Student: The target is a toxin from Pseudomonadota, with this sequence: MSSPNNYELIITDPARDDLGAIAAYTFTKWGEEQSTKYTEGLYKTIVNIANDPDTGKSRYGVPKVIKGRKSGRHVIFFRIIGQIIFIMRILHESMDHGRHL

The starting binder is this nanobody: EVQLVESGGGLVQAGDSLRLSCTASGRSLDWYTVAWFRQAPGKEREFVSVINRLFGTTDYADSVRGRFSISADSAKNTVYLQMNSLKPEDTAVYYCAVSKSYRKGGTVRVEEVDHWGQGTQVTVSS

A model of the two together, with the target as the first chain:
């Protein structure tokens, strides 16, 4: 039996703030077209997490219950509770992730 | 916090069309499940339509399927409900609602709503 294909996904308020900040920063830095492409990549990764959460990886300095999946220069951190996937944070790869989780 | 303002309601005759708007401030609607609900006097709020941009889906209550259409405009941070072929039974206060929860299919239950707008009255006379 494969994993269920209908996980419920919740994007938490801190993760929504992260998405907004990334969109604003990339818009300022690269303009609308490149910012849209970058944020669509984050979208795609979030959808991929919802379809196959077992591919998320443990990361050094981060609690083991929180898995990460890389998208561009960011890591999408999530946790699975039952059939619900919580997108916890979306942090730049250079950050000290444990301090932000 | 997200704040939702509905507009576009009014008094129309059966067979007419209306377009409702739900404009958000504080946060982008792109990162929510956005739904329309309605409430007739003396009745419970009922689901009307949903748009989920994460999974690329829309859905409708059976009573409005084929007559109502939901869409979004990210630049204006607004979700629309186009209501065609209106009937007296569509008379209600229409509410914009957002949920932090995404499902690949299905509707939105009242219990899943995180924020409600204040509502806009739609009255359809025969």
């Amino acid at each position: 039996m494969s994993s269920p294909n209908n996980y419920e996904l919740i994007i938490t308020d801190p993760a929504r703030d992260d998405l907004g900040a990334i969109a604003a920063y990339t818009f300022t830095k690269w303009g609308e077209e490149q910012s849209t492409k970058y944020t669509e990549g984050l979208y795609k990764t979030i959808v991929n997490i919802a379809n196959d959460p077992d591919t998320g990886k443990s990361r050094y300095g981060v609690p083991k219950v929180i898995k990460g999946r890389k998208s561009g220069r960011h890591v999408i951190f999530f946790r699975i509770i039952g059939q619900i996937i919580f997108i916890m944070r979306i942090l730049h790869e250079s950050m000290d992730h444990g301090r932000h989780l | 916090e997200v704040q939702l303002v509905e507009s576009g309601g009014g008094l129309v005759q059966a067979g007419d069309s209306l377009r409702l708007s739900c404009t958000a401030s504080g946060r982008s609607l792109d990162w929510y499940t956005v739904a329309w609900f309605r409430q007739a006097p003396g009745k419970e709020r009922e689901f009307v339509s949903v748009i989920n941009r994460l999974f690329g889906t829309t859905d409708y209550a059976d009573s409005v399927r084929g007559r109502f259409s939901i869409s979004a405009d990210s630049a204006k941070n607004t979700v629309y409900l186009q209501m065609n072929s209106l009937k007296p039974e569509d008379t209600a206060v229409y509410y914009c609602a957002v949920s932090k929860s995404y499902r690949k299919g299905g509707t939105v239950r009242v219990e899943e709503v995180d924020h409600w707008g204040q509502g806009t009255q739609v009255t359809v006379s025969s």

Tutor: Every structure and every change in binding here is predicted, not measured.

Student: Does K to I at position 100 strengthen the binder's hold on the target?

Tutor: No, predicted binding gets far weaker. In CDR3, the binder's K100 forms a salt bridge with target D13 and rests against target R16. The mutant cannot be placed reliably, so we can only infer that those contacts matter in the starting design, which remains the running best.

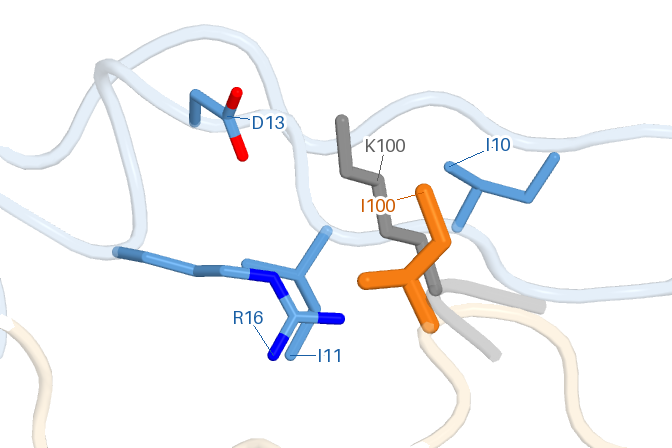
K to I at position 100, with the old side chain gray, the new one orange, and target I10, I11, D13 and R16 blue. Here and below, any dashes link polar atoms that lie close in one sampled model; the text follows the consensus of the predictions, so the two can differ.

Student: Could W to Y at position 31, with Y to L at position 102, weaken the interaction?

Tutor: Unlikely; it should strengthen it, and both swaps carry forward. In CDR1, Y31 keeps tryptophan's contacts with target R16, L19 and Y43 and adds I11. The binder's L102 keeps the backbone hydrogen bond to target L9 and the packing against L9 and I11. Smaller side chains may fit this hydrophobic patch better, though neither swap can take the credit alone.

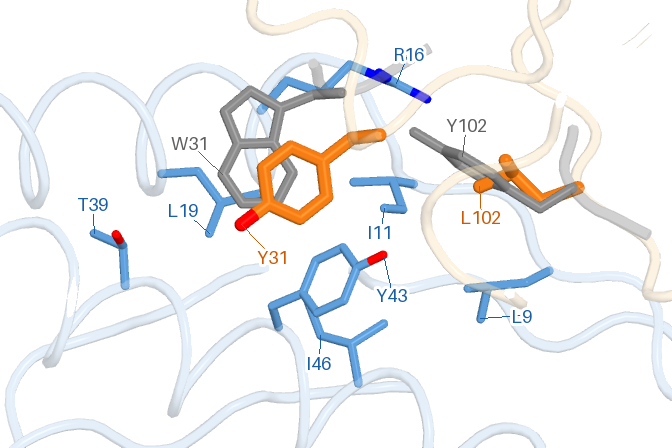
W to Y at position 31 and Y to L at position 102, among target L9, I11, R16, L19 and Y43.

Student: With R to S at position 27 and S to H at position 101, is binding tighter or looser?

Tutor: Tighter in the prediction, making this the running best. Removing the binder's R27 gives up salt bridges to target D13 and D17, but takes a positive charge away from target R16. Its H101 hydrogen-bonds to target E8, as serine does. Elsewhere, binder Y32 gains a hydrogen bond to target R16 as binder Y31 loses one, and binder R53 gains a salt bridge to target E40, so the benefit may be indirect.

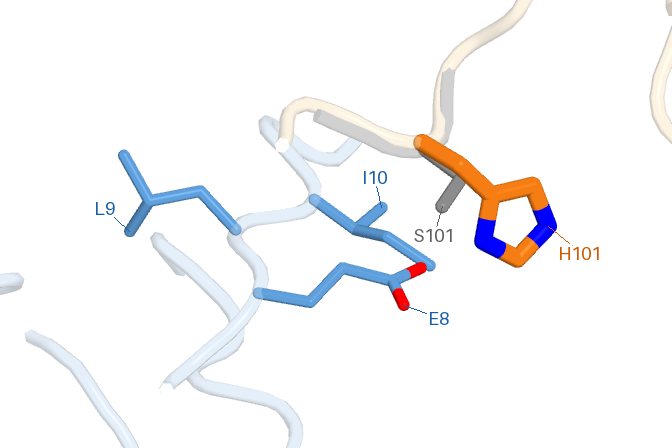
S to H at position 101, beside target E8, L9 and I10.

Student: Does K to E at position 100, with L to Y at position 102, improve on the running best?

Tutor: No, computed binding declines sharply. The binder's E100 turns repulsion from target R16 into a salt bridge, but now sits near the negative target D13. Its Y102 keeps leucine's contacts, while its R53 loses the bridge to target E40. Either swap could be responsible.

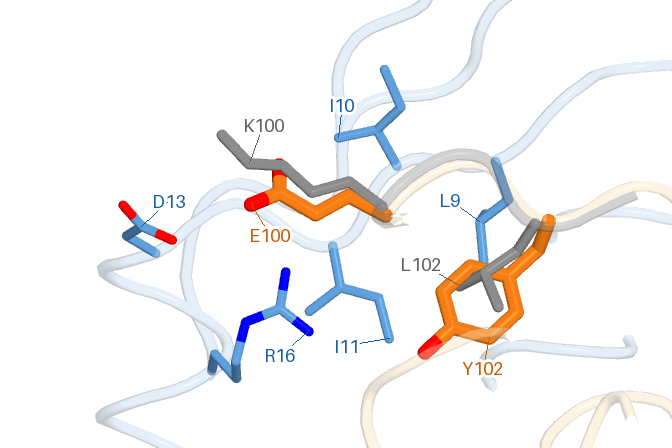
K to E at position 100 and L to Y at position 102, near target L9, I11, D13 and R16.

Student: Is binding preserved with K to Y at position 104?

Tutor: No, it is predicted to be greatly reduced. The binder's K104 hydrogen-bonds to target N51, whereas tyrosine lies against target S2 instead. That suggests lysine's flexible reach and polar tip are worth more than the new packing.

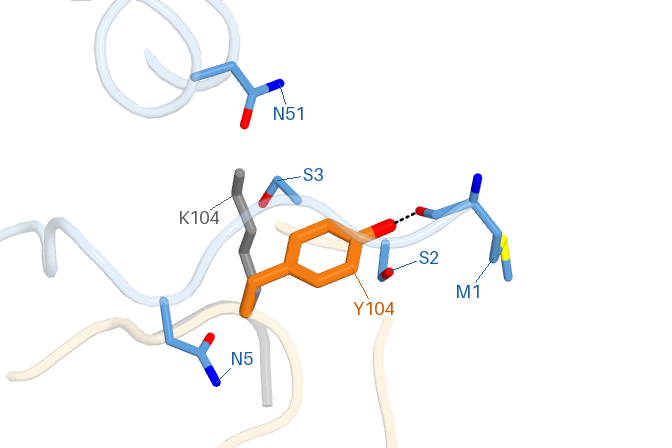
K to Y at position 104, with target S2, N5 and N51.

Student: Does H to S at position 101, plus L to Y at position 102, make it bind better?

Tutor: No, it binds far worse in the model. Both restored residues keep the contacts with target E8, L9 and I11, so their direct contacts don't explain the drop. Farther off, binder Y32 loses its hydrogen bond to target R16, and binder R53 its bridge to target E40.

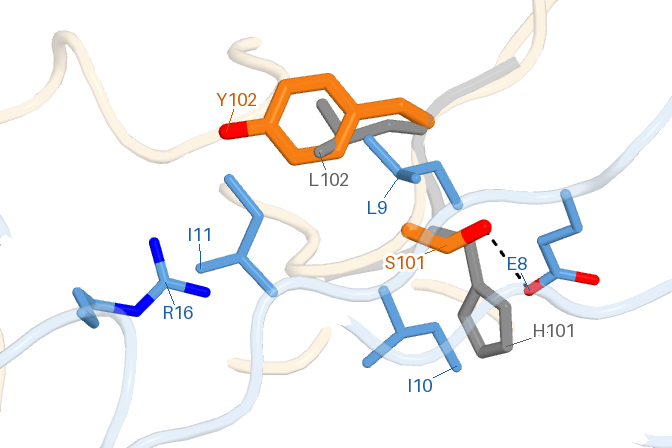
H to S at position 101 and L to Y at position 102, along target E8, L9, I10 and I11.

Student: Do Y to S at position 31 and L to T at position 102 strengthen the hold?

Tutor: No, predicted binding gets much weaker, and the binder sits differently. Its position 31 leaves target R16, L19 and Y43 for F86, and its position 102 shifts from target L9 and I11 to T12 and D13. Two small polar residues probably offer too little hydrophobic surface to anchor the original arrangement.

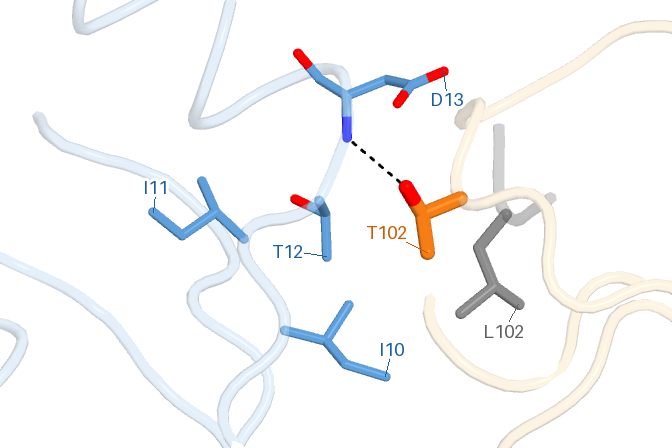
L to T at position 102 near target T12 and D13, with the old binder laid onto the new pose.

Student: Could L to I at position 54 weaken the interaction?

Tutor: Unlikely; it is expected to strengthen it, and this mutant becomes the running best. In CDR2, leucine touches target Y43, I46 and V47, while isoleucine touches target I11 and Y43. Branching nearer the backbone may suit the space between the target's strand and helix. Binder K100 also gains contact with target I10.

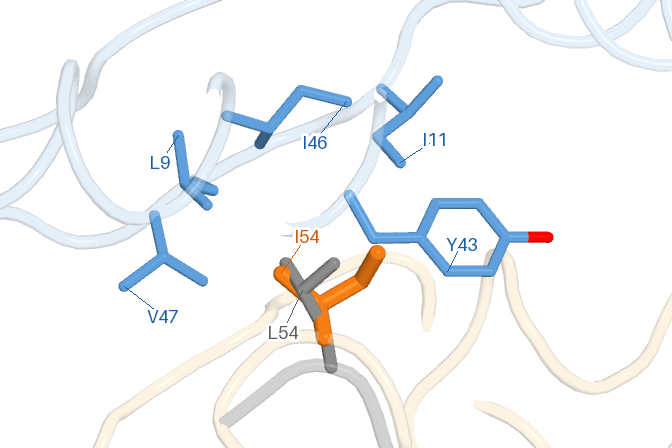
L to I at position 54, among target I11, Y43, I46 and V47.

Student: Does the mutant with Y to D at position 31 and H to M at position 101 bind more tightly or more loosely?

Tutor: More loosely, by prediction. The binder's D31 hydrogen-bonds to target Y43 but loses the ring's packing against target L19 and Y43. Its M101 reaches target I10 and I84 but gives up the hydrogen bond to target E8. The new contacts apparently don't repay the losses.

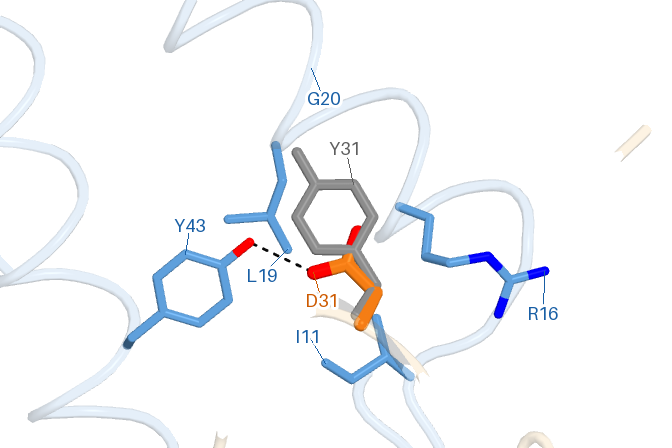
Y to D at position 31, facing target R16, L19, G20 and Y43.

Student: Is binding preserved with L to P at position 102?

Tutor: No, modelled binding falls steeply, and no trustworthy arrangement of the complex emerges. Leucine pairs its backbone with that of target L9. Proline has no amide hydrogen and restricts the backbone's shape, which plausibly disrupts that pairing.

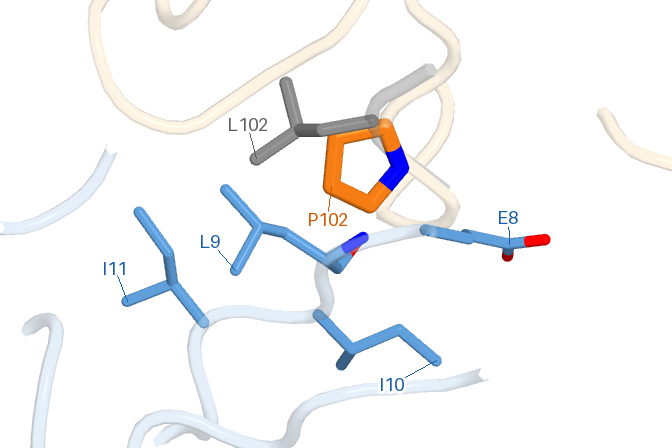
L to P at position 102, laid onto the earlier pose beside target L9 and I11.

Student: Does L to H at position 102 make it bind better?

Tutor: No, it is predicted to bind far worse. Histidine keeps the backbone bond and still meets target L9 and I11, but a polar ring probably suits those aliphatic side chains poorly. Binder D30 and Y31 also lose their hydrogen bonds to target Y43 and G20.

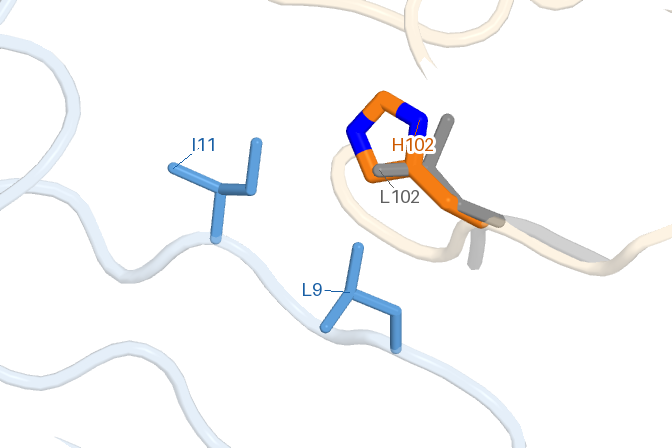
L to H at position 102, against target L9 and I11.

Student: Do D to L at position 30 and H to S at position 101 strengthen the hold?

Tutor: No, computed binding stays roughly where it is, so neither swap is kept. The binder's L30 touches target Y43 without aspartate's hydrogen bond, and its S101 still hydrogen-bonds to target E8. This hints that tyrosine is the costlier half of the earlier S101 and Y102 mutant.

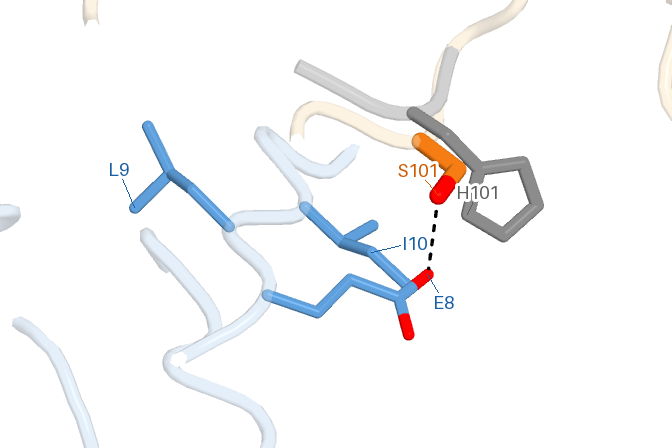
H to S at position 101, next to target E8, L9 and I10.

Student: Could K to F at position 100 weaken the interaction?

Tutor: Unlikely; predicted binding stays similar, and the running best stands. Here lysine only leans on target I10, with no salt bridge to lose, and phenylalanine just grazes the nearby surface. Neither seems to contribute much.

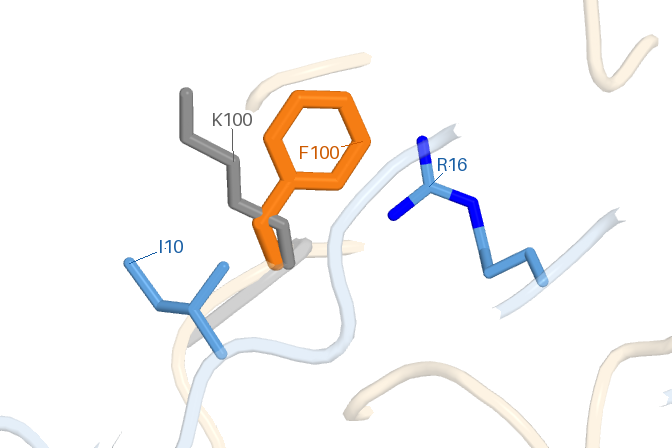
K to F at position 100, near target I10 and R16.

Student: With L to G at position 102 and K to F at position 104, is binding tighter or looser?

Tutor: Far looser in the prediction, which cannot settle on where the binder sits. Glycine has no side chain to cover target L9 and I11, and phenylalanine cannot replace lysine's hydrogen bond to target N51. Both losses may contribute.

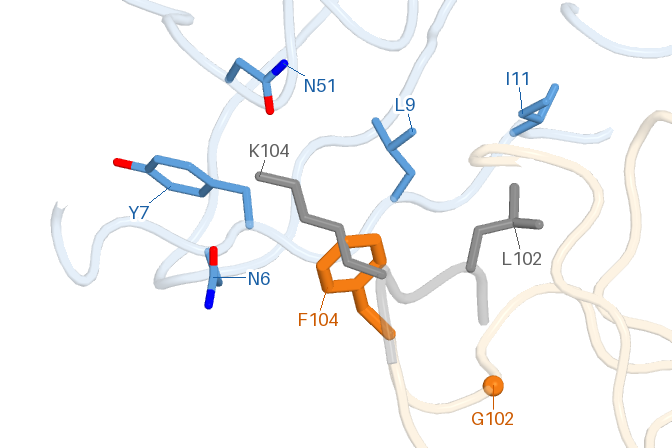
L to G at position 102 and K to F at position 104, laid onto the earlier pose near target L9, I11 and N51.

Student: Compared with the running best, does Y to R at position 32 improve binding?

Tutor: No, modelled binding declines greatly. The binder's Y32 both lies against target R16 and hydrogen-bonds to it. Arginine loses both contacts and puts a positive charge beside another, which likely explains the drop.

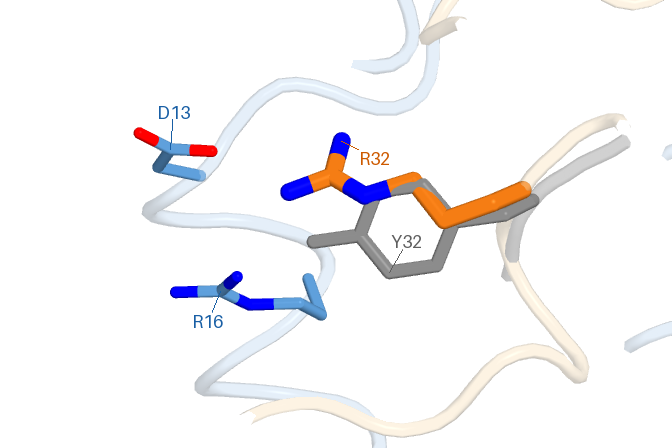
Y to R at position 32, with target D13 and R16.

Student: Is binding preserved with K to I at position 100 and L to I at position 102?

Tutor: Preserved and improved, by prediction, so both swaps carry forward. The binder's I100 touches target I10, and its I102 keeps the backbone bond and packing at target L9 and I11. These unchanged contacts don't explain the gain or show which swap supplies it. I100 is very costly in the starting design, so its effect evidently depends on the surrounding residues.

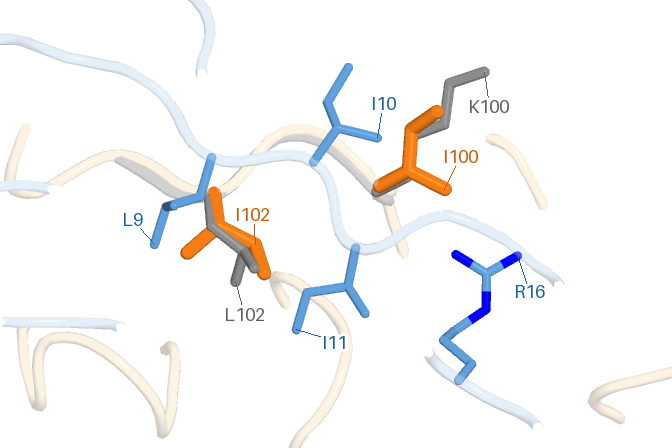
K to I at position 100 and L to I at position 102, along target L9, I10, I11 and R16.

Student: Does D to F at position 30, with I to F at position 102, make it bind better?

Tutor: No, it binds far worse in the model. The binder's F30 touches target Y43 but loses the hydrogen bond, while its F102 keeps isoleucine's contacts. Binder Y32 and R53 lose their polar links to target R16 and E40. Since an earlier mutant tolerates losing the bond at position 30, the ring at 102 is a reasonable suspect, though it isn't isolated.

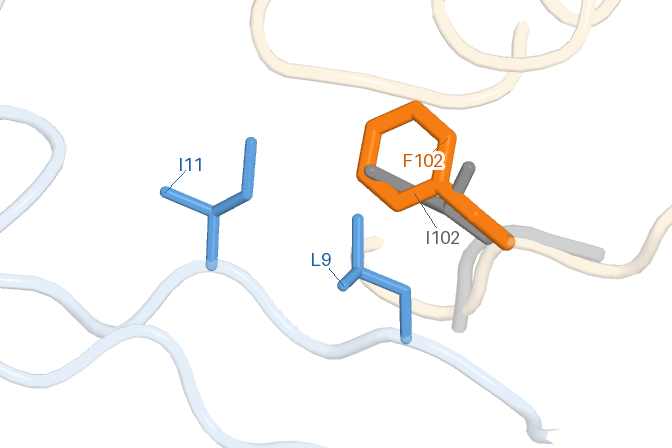
I to F at position 102, beside target L9 and I11.

Student: Which design is best overall?

Tutor: The one carrying S27, Y31, I54, I100, H101 and I102. It is predicted to bind far better than the start, with a confidently modelled interface. Its sequence is: EVQLVESGGGLVQAGDSLRLSCTASGSSLDYYTVAWFRQAPGKEREFVSVINRIFGTTDYADSVRGRFSISADSAKNTVYLQMNSLKPEDTAVYYCAVSIHIRKGGTVRVEEVDHWGQGTQVTVSS

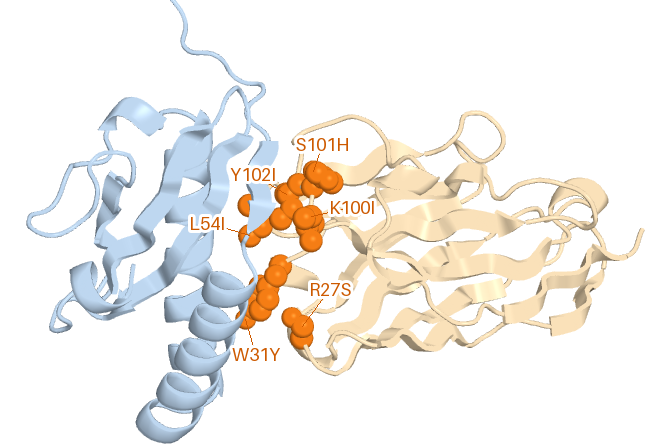
The final complex, with the target pale blue, the binder pale orange, and side chains that differ from the start as orange spheres.

Student: What does this target want from a binder?

Tutor: The predictions favor a CDR3 that pairs backbone to backbone with target L9, with isoleucine or leucine at binder position 102 covering target L9 and I11. Around it, they favor a hydrogen-bonding residue at 101 facing target E8, and lysine at 104 reaching target N51. Binder position 100 can be hydrophobic where it rests on target I10 and has no salt bridge to maintain.

Against the target's helices, they favor tyrosine at binder position 31 for target R16, L19 and Y43, tyrosine at 32 for target R16, and isoleucine at 54 between target I11 and Y43. Binder R53 and R103 form salt bridges with target E40 and E8, and binder F55 covers target L9, V47 and A50, although no mutant tests those three.

The predictions argue against a positive charge at binder position 32, small polar residues at 31, aromatics at 104, and rings, glycine or threonine at 102, with the caution that several of these appear only in paired swaps.